The target is a VapC45 PIN-like domain-containing protein from the Bacteroidota/Chlorobiota group, or possibly one domain of it. Its site is a largely helical surface, met here by a minibinder of 77 residues.

Target sequence: MEIFLDENLSEYVADAFNSLNKGYFRDVQVFSTKVKFGKGAPDEEIIPEIGQISGILVTQDVNIHRMKLQYNLCSKFNLGIFFLALPKDQNKHWEIVKLLVNNWKEIIHRSEKEKKPFAFRIRVRGKMEKL

Starting binder: SEEEEIQRELRELREELEHEGAEVLAAAFAAFIERDARLGRGGDEFSEEDVDYFLRKLSAQQRVIDARLAEFAREHQ

Predicted starting complex, target first:
């Protein structure tokens, strides 16, 4: 299972989760889209490549226009996507990492169970919302 | 402009702090895996108590980050 973290997350966060996955989630590999596809690569370039390997994208819910584009590309190219939703004044990398830690088990569980394409929204509180 | 330079420096500081925070996270994960191996647990998944441990480490690092950002703000006023 290949999980791609959007470029807004540090590549070192992906490395940290890979070290955790060696102990608990074998066969799960985490990639930084910034490292894998280059800094600034557009969603229209990244998402088809992830879809070719039946991968999963974890990204932020930063604005409705980008979210709609990513959702439509996810459906077109047959991948799984998780949107991390933070309060609009919370654009802190570290708050995103805490949300990711808190939901990591469920992200993997849904990725194993759901048929692609799928989309979920993850909020600070409450159950993941299937889109 | 001067505002643009300050924002660039702030962005660079945030990137440094992101790297430092990821190192704290990686160390917390490594310590957890070593503890779990020492206790002989199966390791199928980690508990909510383990998640709370990670979040406490991250919250402590958040206080370090906030102090560094406050210092930056004082230095540029």
């Amino acid at each position: 299972m290949e999980i791609f973290l959007d470029e807004n997350l540090s590549e070192y966060v992906a490395d940290a989760f890979n070290s955790l996955n060696k102990g608990y989630f074998r066969d799960v590999q985490v990639f930084s889209t910034k490292v894998k596809f280059g800094k600034g690569a557009p969603d229209e370039e990244i998402i088809p490549e992830i879809g070719q390997i039946s991968g999963i994208l974890v990204t932020q819910d930063v604005n409705i226009h980008r979210m709609k584009l990513q959702y439509n590309l996810c459906s077109k190219f047959n991948l799984g996507i998780f949107f991390l939703a933070l309060p609009k004044d919370q654009n802190k990398h570290w708050e995103i990492v805490k949300l990711l830690v808190n939901n990591w088990k469920e992200i993997i569980h849904r990725s194993e169970k759901e048929k692609k394409p799928f989309a979920f929204r993850i909020r600070v509180r409450g159950k993941m919302e299937k889109l | 402009s001067e505002e643009e330079e300050i924002q660039r420096e702030l962005r660079e500081l945030r990137e440094e702090l992101e790297h430092e925070g990821a190192e704290v996270l990686a160390a917390a994960f490594a310590a957890f895996i070593e503890r779990d191996a020492r206790l002989g647990r199966g390791g199928d998944e980690f508990s909510e108590e383990d998640v709370d441990y990670f979040l406490r480490k991250l919250s402590a690092q958040q206080r370090v980050i906030d102090a560094r950002l406050a210092e930056f703000a004082r230095e540029h006023q």

The binder's first helix lies mainly along target Y12, A16, F17, L20 and Y24. Its loop reaches target F25 and K105, and its second helix faces target W94, K98 and V101. All structures and binding effects here come from computation, with no laboratory measurement behind them.

Each variant makes two replacements in the working design, the best binder up to that point.

## Variant 1

Q: Binder E18 rests on target H93, and binder F29 on target A16, F17 and L20. Is E18N with F29W a predicted improvement or a regression?

A: A regression, so the start remains the working design. The variant cannot be placed reliably on the target. Tryptophan may be too bulky here, but either replacement could be responsible.

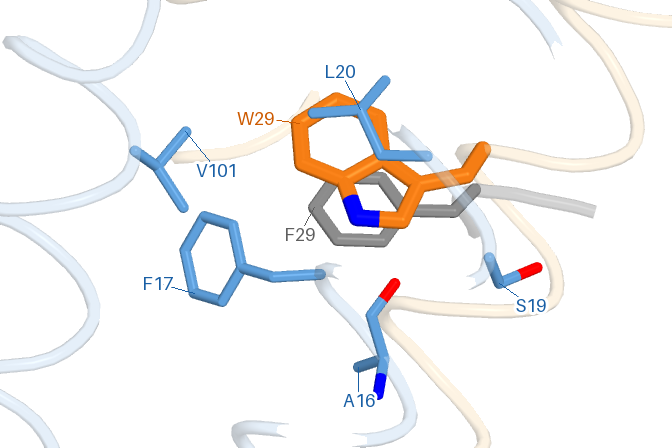
F29W beside target A16, F17 and L20, with the old side chain gray, the new one orange and target residues blue. In every panel, a dashed line is a polar contact in that particular model; only those that persist from model to model count as bonds in the text.

## Variant 2

Q: Binder D44, in the loop, grazes target Y24, while binder F54 lies against target V101. How do D44I and F54V rate for predicted binding?

A: Highly beneficial, most likely, and both enter the working design. I44 and V54 have the same partners as before. A compact valine may fit better against V101, or removing the loop charge may help; the contacts do not say which.

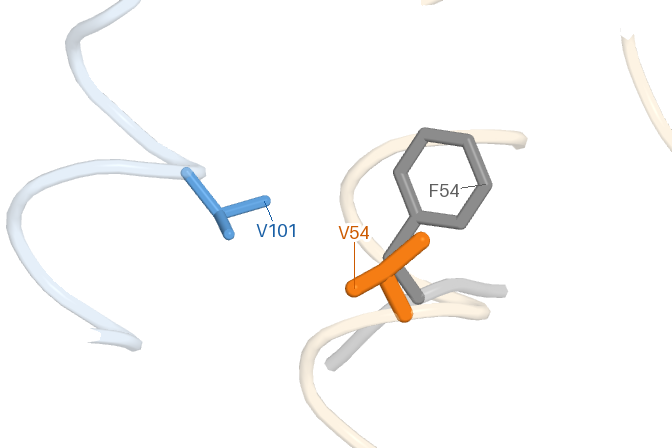
F54V beside target V101.

## Variant 3

Q: Binder F46 touches target L20, Y24 and F25, and its backbone hydrogen-bonds to target K105. Binder V54 meets target V101. Is predicted binding lost with F46V and V54L?

A: Yes, it declines, and neither is kept. V46 retains only Y24, while L54 still meets V101. Valine probably cannot span the hydrophobic patch that the ring covers.

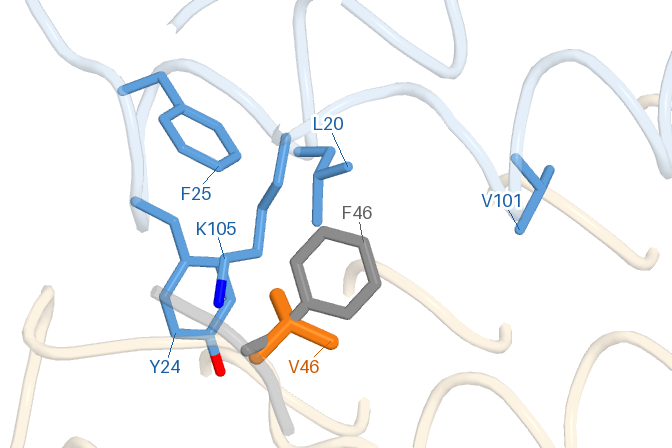
F46V beside target L20, Y24, F25 and K105.

## Variant 4

Q: Binder A22 sits against target Y12. Binder Q62 leans on target W94 and hydrogen-bonds to target E95 and K98. Is A22L with Q62S a gain or a loss in the model?

A: Seemingly a large loss, so the working design stands. L22 adds target V13 and W94, and binder Q61 also picks up W94. S62 keeps W94 but neither hydrogen bond. Leucine may crowd a close approach, and serine is probably too short to reach the polar partners.

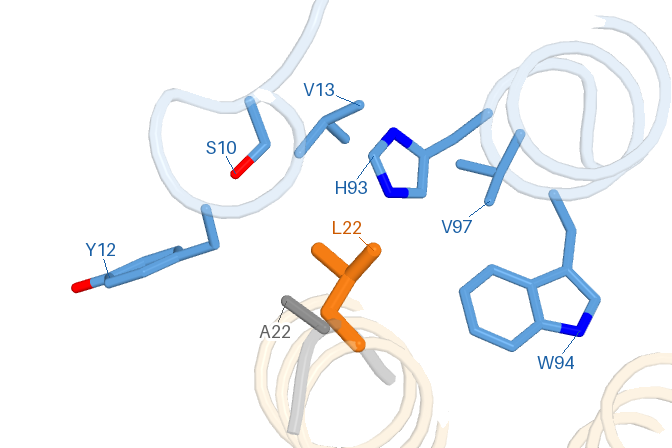
A22L beside target Y12, V13 and W94.

## Variant 5

Q: On the first helix, binder A22 contacts target Y12, and binder A26 just brushes target A16. Are A22S and A26I a computed improvement or a regression?

A: A regression, and both are dropped. S22 stays on Y12, and I26 now presses against A16. This stretch may prefer small nonpolar side chains that let the helices lie close.

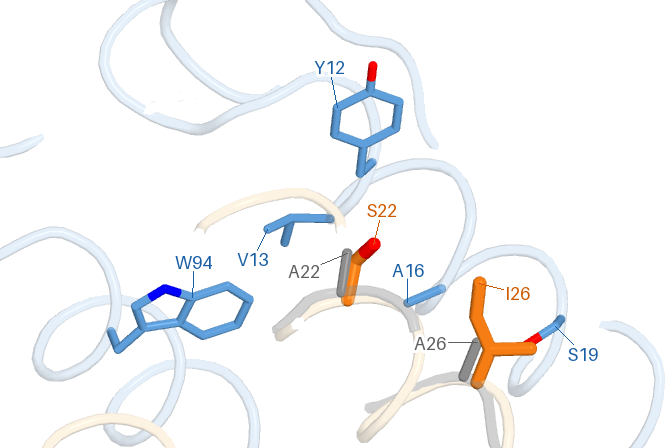
A22S and A26I beside target Y12, V13 and A16.

## Variant 6

Q: Binder A22 touches target Y12, and binder I33 covers target G23 and Y24. How does the prediction rate A22L with I33V?

A: Very harmful, most likely, so neither is kept. L22 again adds target V13 and W94, and V33 holds both its partners. Binder S59 loses a hydrogen bond to target K98. Two large losses now share A22L, suggesting that its bulk disturbs the fit despite the added contacts.

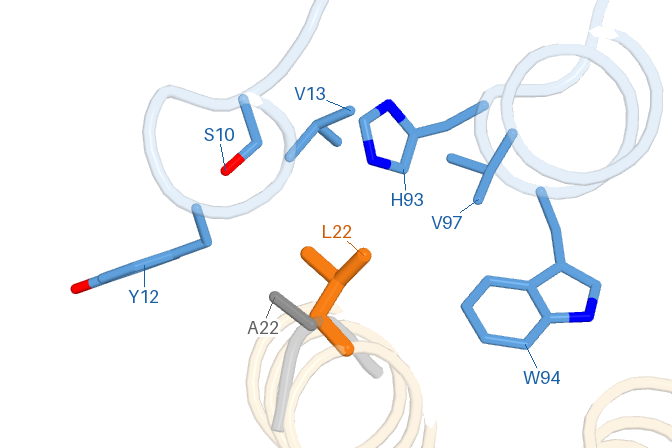
A22L with target Y12, V13 and W94 nearby.

## Variant 7

Q: Binder F46 engages target L20, Y24, F25 and K105, while binder D66, on the second helix, skims target N91. Is modelled binding lost with F46N and D66L?

A: Yes, it falls sharply, and the working design stands. No dependable bound arrangement emerges. A small polar amide is probably a poor substitute for a ring on this hydrophobic patch.

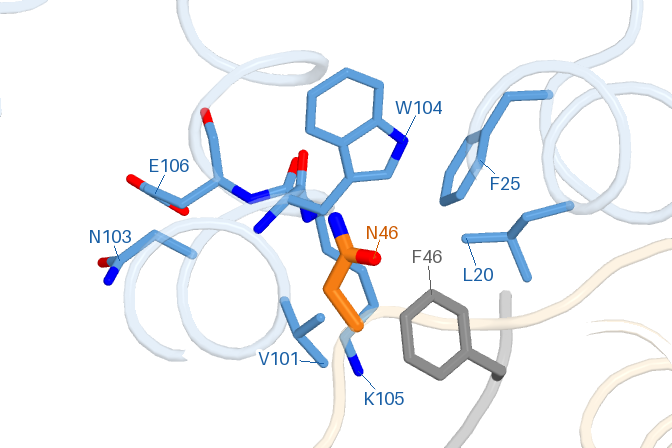
F46N laid onto the earlier design's pose, beside target L20, F25 and K105.

## Variant 8

Q: Binder F29 lies over target A16, F17 and L20, and binder I44 hardly reaches target Y24. Are F29M and I44V a predicted gain or a loss?

A: Seemingly a large loss, and both are dropped. M29 keeps the same neighbors and V44 settles onto Y24, but binder I33 leaves target G23. These modest shifts hardly explain the result. Flexible methionine may fill the space less well than a rigid ring.

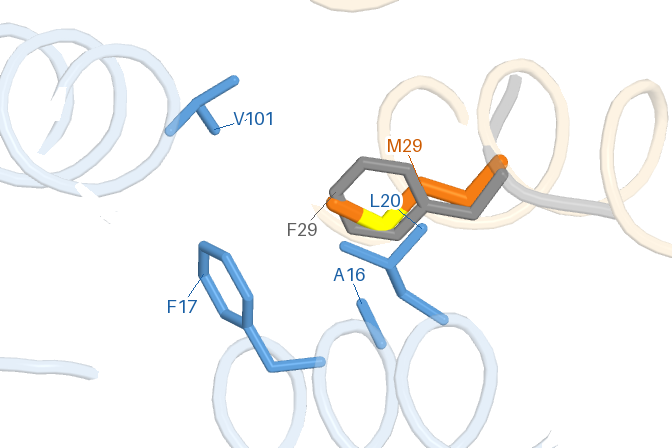
F29M beside target A16, F17 and L20.

## Variant 9

Q: On the second helix, binder V51 touches target V101, and binder Q62 engages target W94, E95 and K98. Is V51Q with Q62F an expected improvement or a regression?

A: A regression, so neither is kept. Q51 shifts to target N102, and F62 lies against W94 and K98 without glutamine's hydrogen bonds. Binder F46 loses target Y24 and its backbone bond to target K105, and binder L58 loses W94. The pair may unsettle how the whole binder sits.

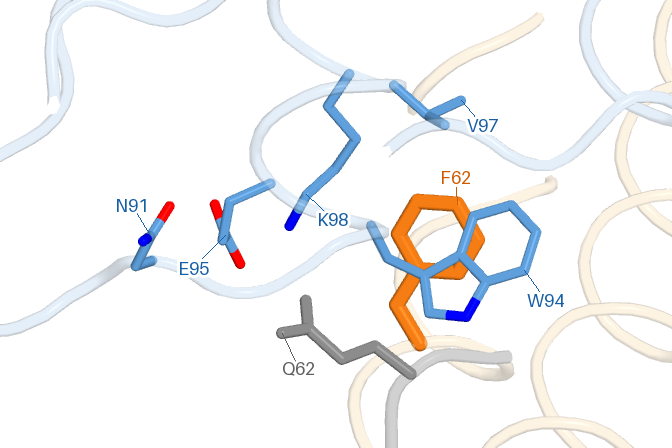
Q62F beside target W94, E95 and K98.

## Variant 10

Q: Binder F46 covers target L20, Y24 and F25, and binder Q62 hydrogen-bonds to target E95 and K98. How do F46S and Q62R rate in the model?

A: Very harmful, most likely, and both are dropped. The variant's position on the target is uncertain. Serine probably leaves the hydrophobic patch uncovered, and arginine brings positive charge that may suit E95 but repel K98.

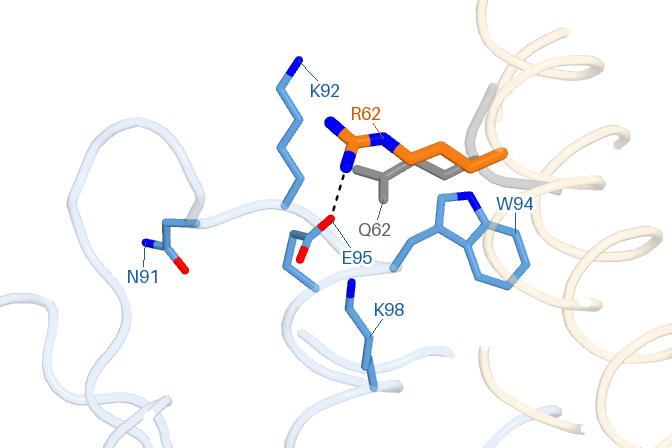
Q62R beside target W94, E95 and K98.

## Variant 11

Q: Late in the first helix, binder I33 touches target G23 and Y24, and binder D36 rests on and hydrogen-bonds to that tyrosine. Is predicted binding lost with I33S and D36Y?

A: No, it is roughly preserved, and the working design stays unchanged. Neither new residue holds a lasting target contact, so this end of the helix seems to contribute little.

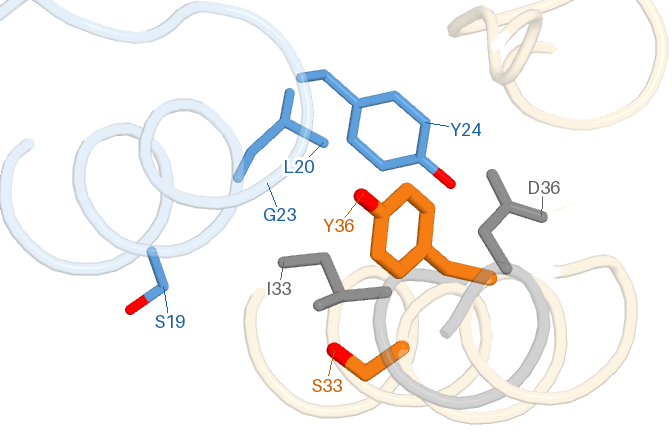
I33S and D36Y beside target G23 and Y24.

## Variant 12

Q: Binder F29 contacts target A16, F17 and L20. Binder F32 lies against target Y24 and hydrogen-bonds to it through the backbone. Are F29Y and F32V a computed gain or a loss?

A: Seemingly a gain, and both join the working design. Y29 keeps the same partners, V32 touches Y24 without the hydrogen bond, and binder F46 loses target F25. The contacts offer no clear reason for a gain. Tyrosine preserves the six-membered ring, while valine may ease crowding near Y24.

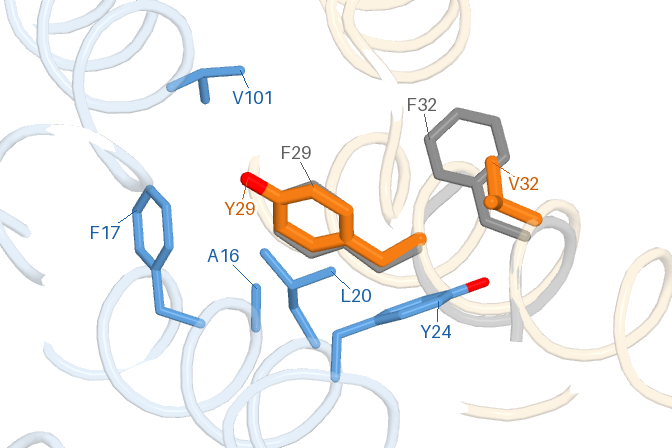
F29Y and F32V beside target A16, F17, L20 and Y24.

## Variant 13

Q: Binder G21, in the first helix, grazes target W94, while binder R41, in the loop, has no consistent partner. Is G21Q with R41K a predicted improvement or a regression?

A: Neither; it performs on par and is not adopted. Q21 touches target W94 and V97 and hydrogen-bonds to the W94 backbone, while K41 stays free. Binder E18 gains W94 and binder L25 gains target F17 and V101, but binder L58 loses W94. These changes may offset one another.

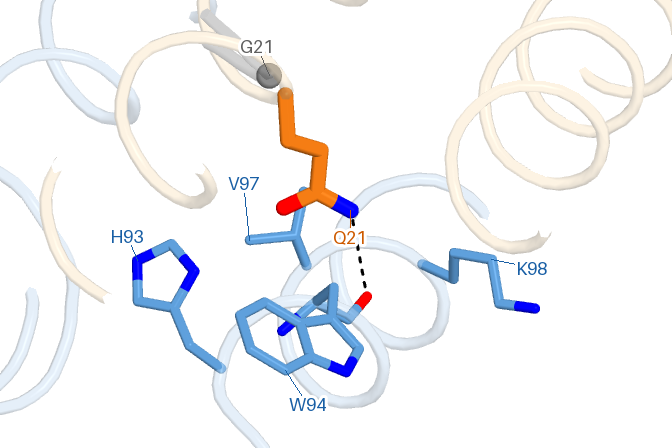
G21Q beside target W94 and V97.

## Variant 14

Q: Binder E45, in the loop, only brushes target Y24, and binder Q62 now only brushes target W94 and E95. How do E45R and Q62Y rate for expected binding?

A: Very harmful, most likely, so neither is kept. The model finds no trustworthy placement. Arginine may repel target K105, which forms a salt bridge with E45 in the starting design, and tyrosine may be too bulky at 62.

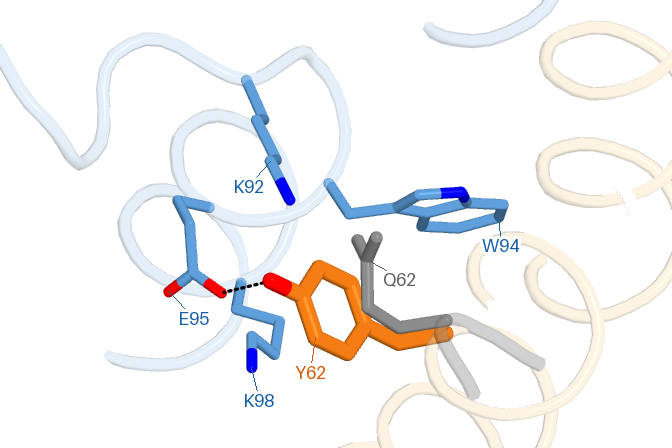
Q62Y beside target W94, E95 and K98.

## Variant 15

Q: Binder E18 meets target H93, and binder L55 nestles among target K98, V101 and N102. Is computed binding lost with E18P and L55E?

A: Yes, it drops steeply, and the working design stands. The bound arrangement is unresolved. Proline may distort the first helix, and glutamate may pay a cost for burying charge where leucine sits.

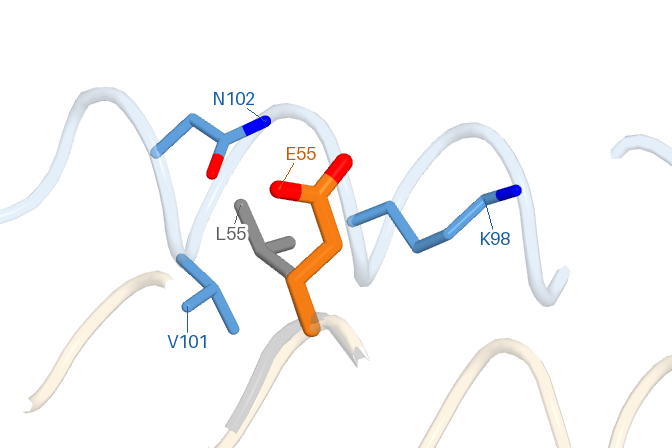
L55E beside target K98, V101 and N102.

## Variant 16

Q: Binder Y29 covers target A16, F17 and L20, and binder I65, on the second helix, touches target W94. Are Y29F and I65A a predicted gain or a loss?

A: Seemingly a gain, and both enter the working design. Each position keeps its partners. Binder L25 gains target F17, and binder E45 forms a salt bridge with target K105 as binder F46 loses its backbone bond there. Binder V32 trades packing against target Y24 for a backbone hydrogen bond. Alanine may give W94 more room, though its effect cannot be separated from the return to phenylalanine.

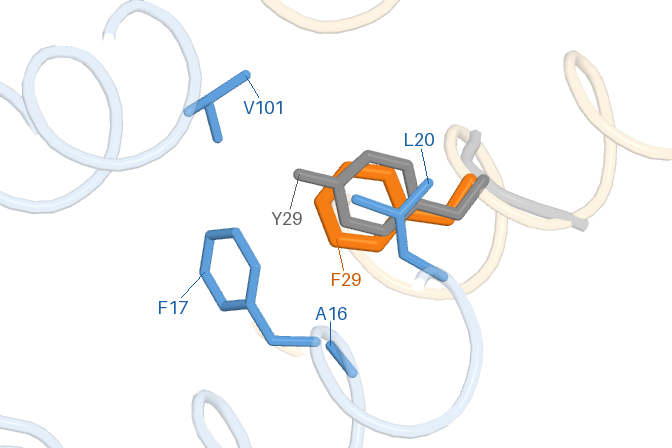
Y29F beside target A16, F17 and L20.

## Variant 17

Q: Binder D36 hydrogen-bonds to target Y24, and binder Q61 lies against target W94. Is D36I with Q61M a modelled improvement or a regression?

A: A large regression, and both are dropped. There is no reliable complex to explain it. Variant 11 gives up the D36 bond without apparent cost, which points tentatively to Q61M or to a problem specific to isoleucine at 36.

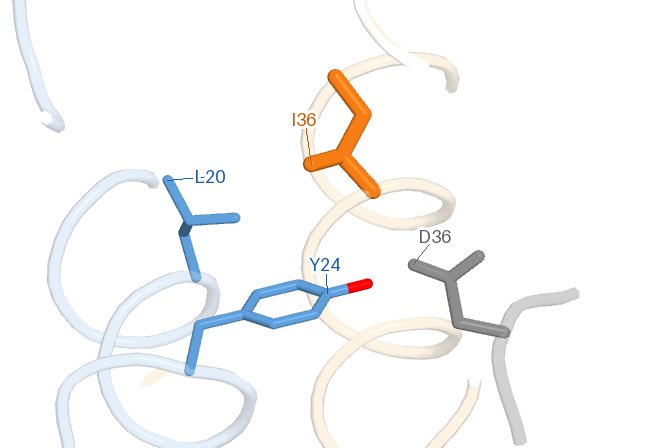
D36I laid onto the earlier design's pose, beside target L20 and Y24.

## Variant 18

Q: Binder E9, in the first helix, has no regular target contact, and binder D50, in the second, skims target Y24. How does the prediction rate E9L with D50N?

A: Neutral, most likely, so neither is adopted. L9 remains uninvolved, while N50 hydrogen-bonds to Y24. That bond may do little more than replace one to water.

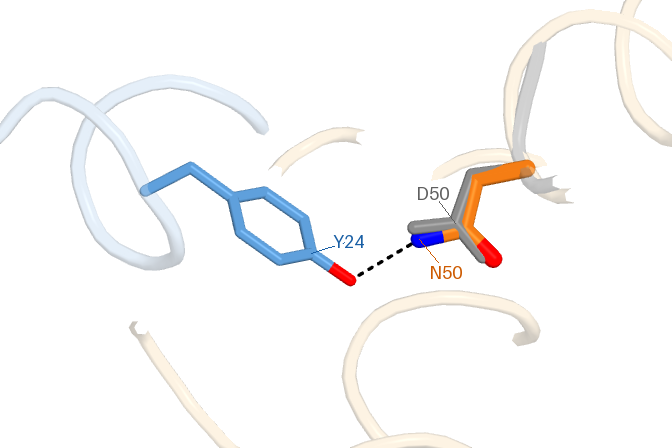
D50N beside target Y24.

## What the predictions favor

The best design is variant 16, which is predicted to bind far better than the start and has a confidently modelled interface. It carries F32V, D44I, F54V and I65A, with position 29 back at phenylalanine.

Final binder: SEEEEIQRELRELREELEHEGAEVLAAAFAAVIERDARLGRGGIEFSEEDVDYVLRKLSAQQRVADARLAEFAREHQ

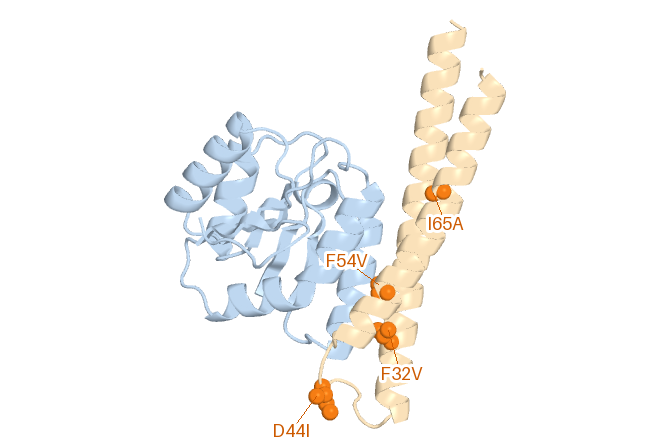
The whole final complex, with the target pale blue, the binder pale orange and the side chains that differ from the start as orange spheres.

Because replacements come in pairs, preferences at single positions are inferences. The predictions favor two aromatic anchors on the binder: phenylalanine or tyrosine at 29, over target A16, F17 and L20, and phenylalanine at 46, over target L20, Y24 and F25. They also favor keeping binder L55 against target K98, V101 and N102, the glutamines at binder 61 and 62 beside target W94, and binder E45 near target K105.

Around these, compact nonpolar side chains do well: alanine at binder 22, 26 and 65, and valine at 32 and 54. Isoleucine at 44 accompanies the large predicted gain despite little target contact.

The predictions argue against bulk at binder 22, tryptophan or methionine at 29, small or polar residues at 46, charge at 55 and proline within the first helix. Extra contacts alone are a poor guide, since this target appears to prefer side chains that fit the available space and leave the anchors seated.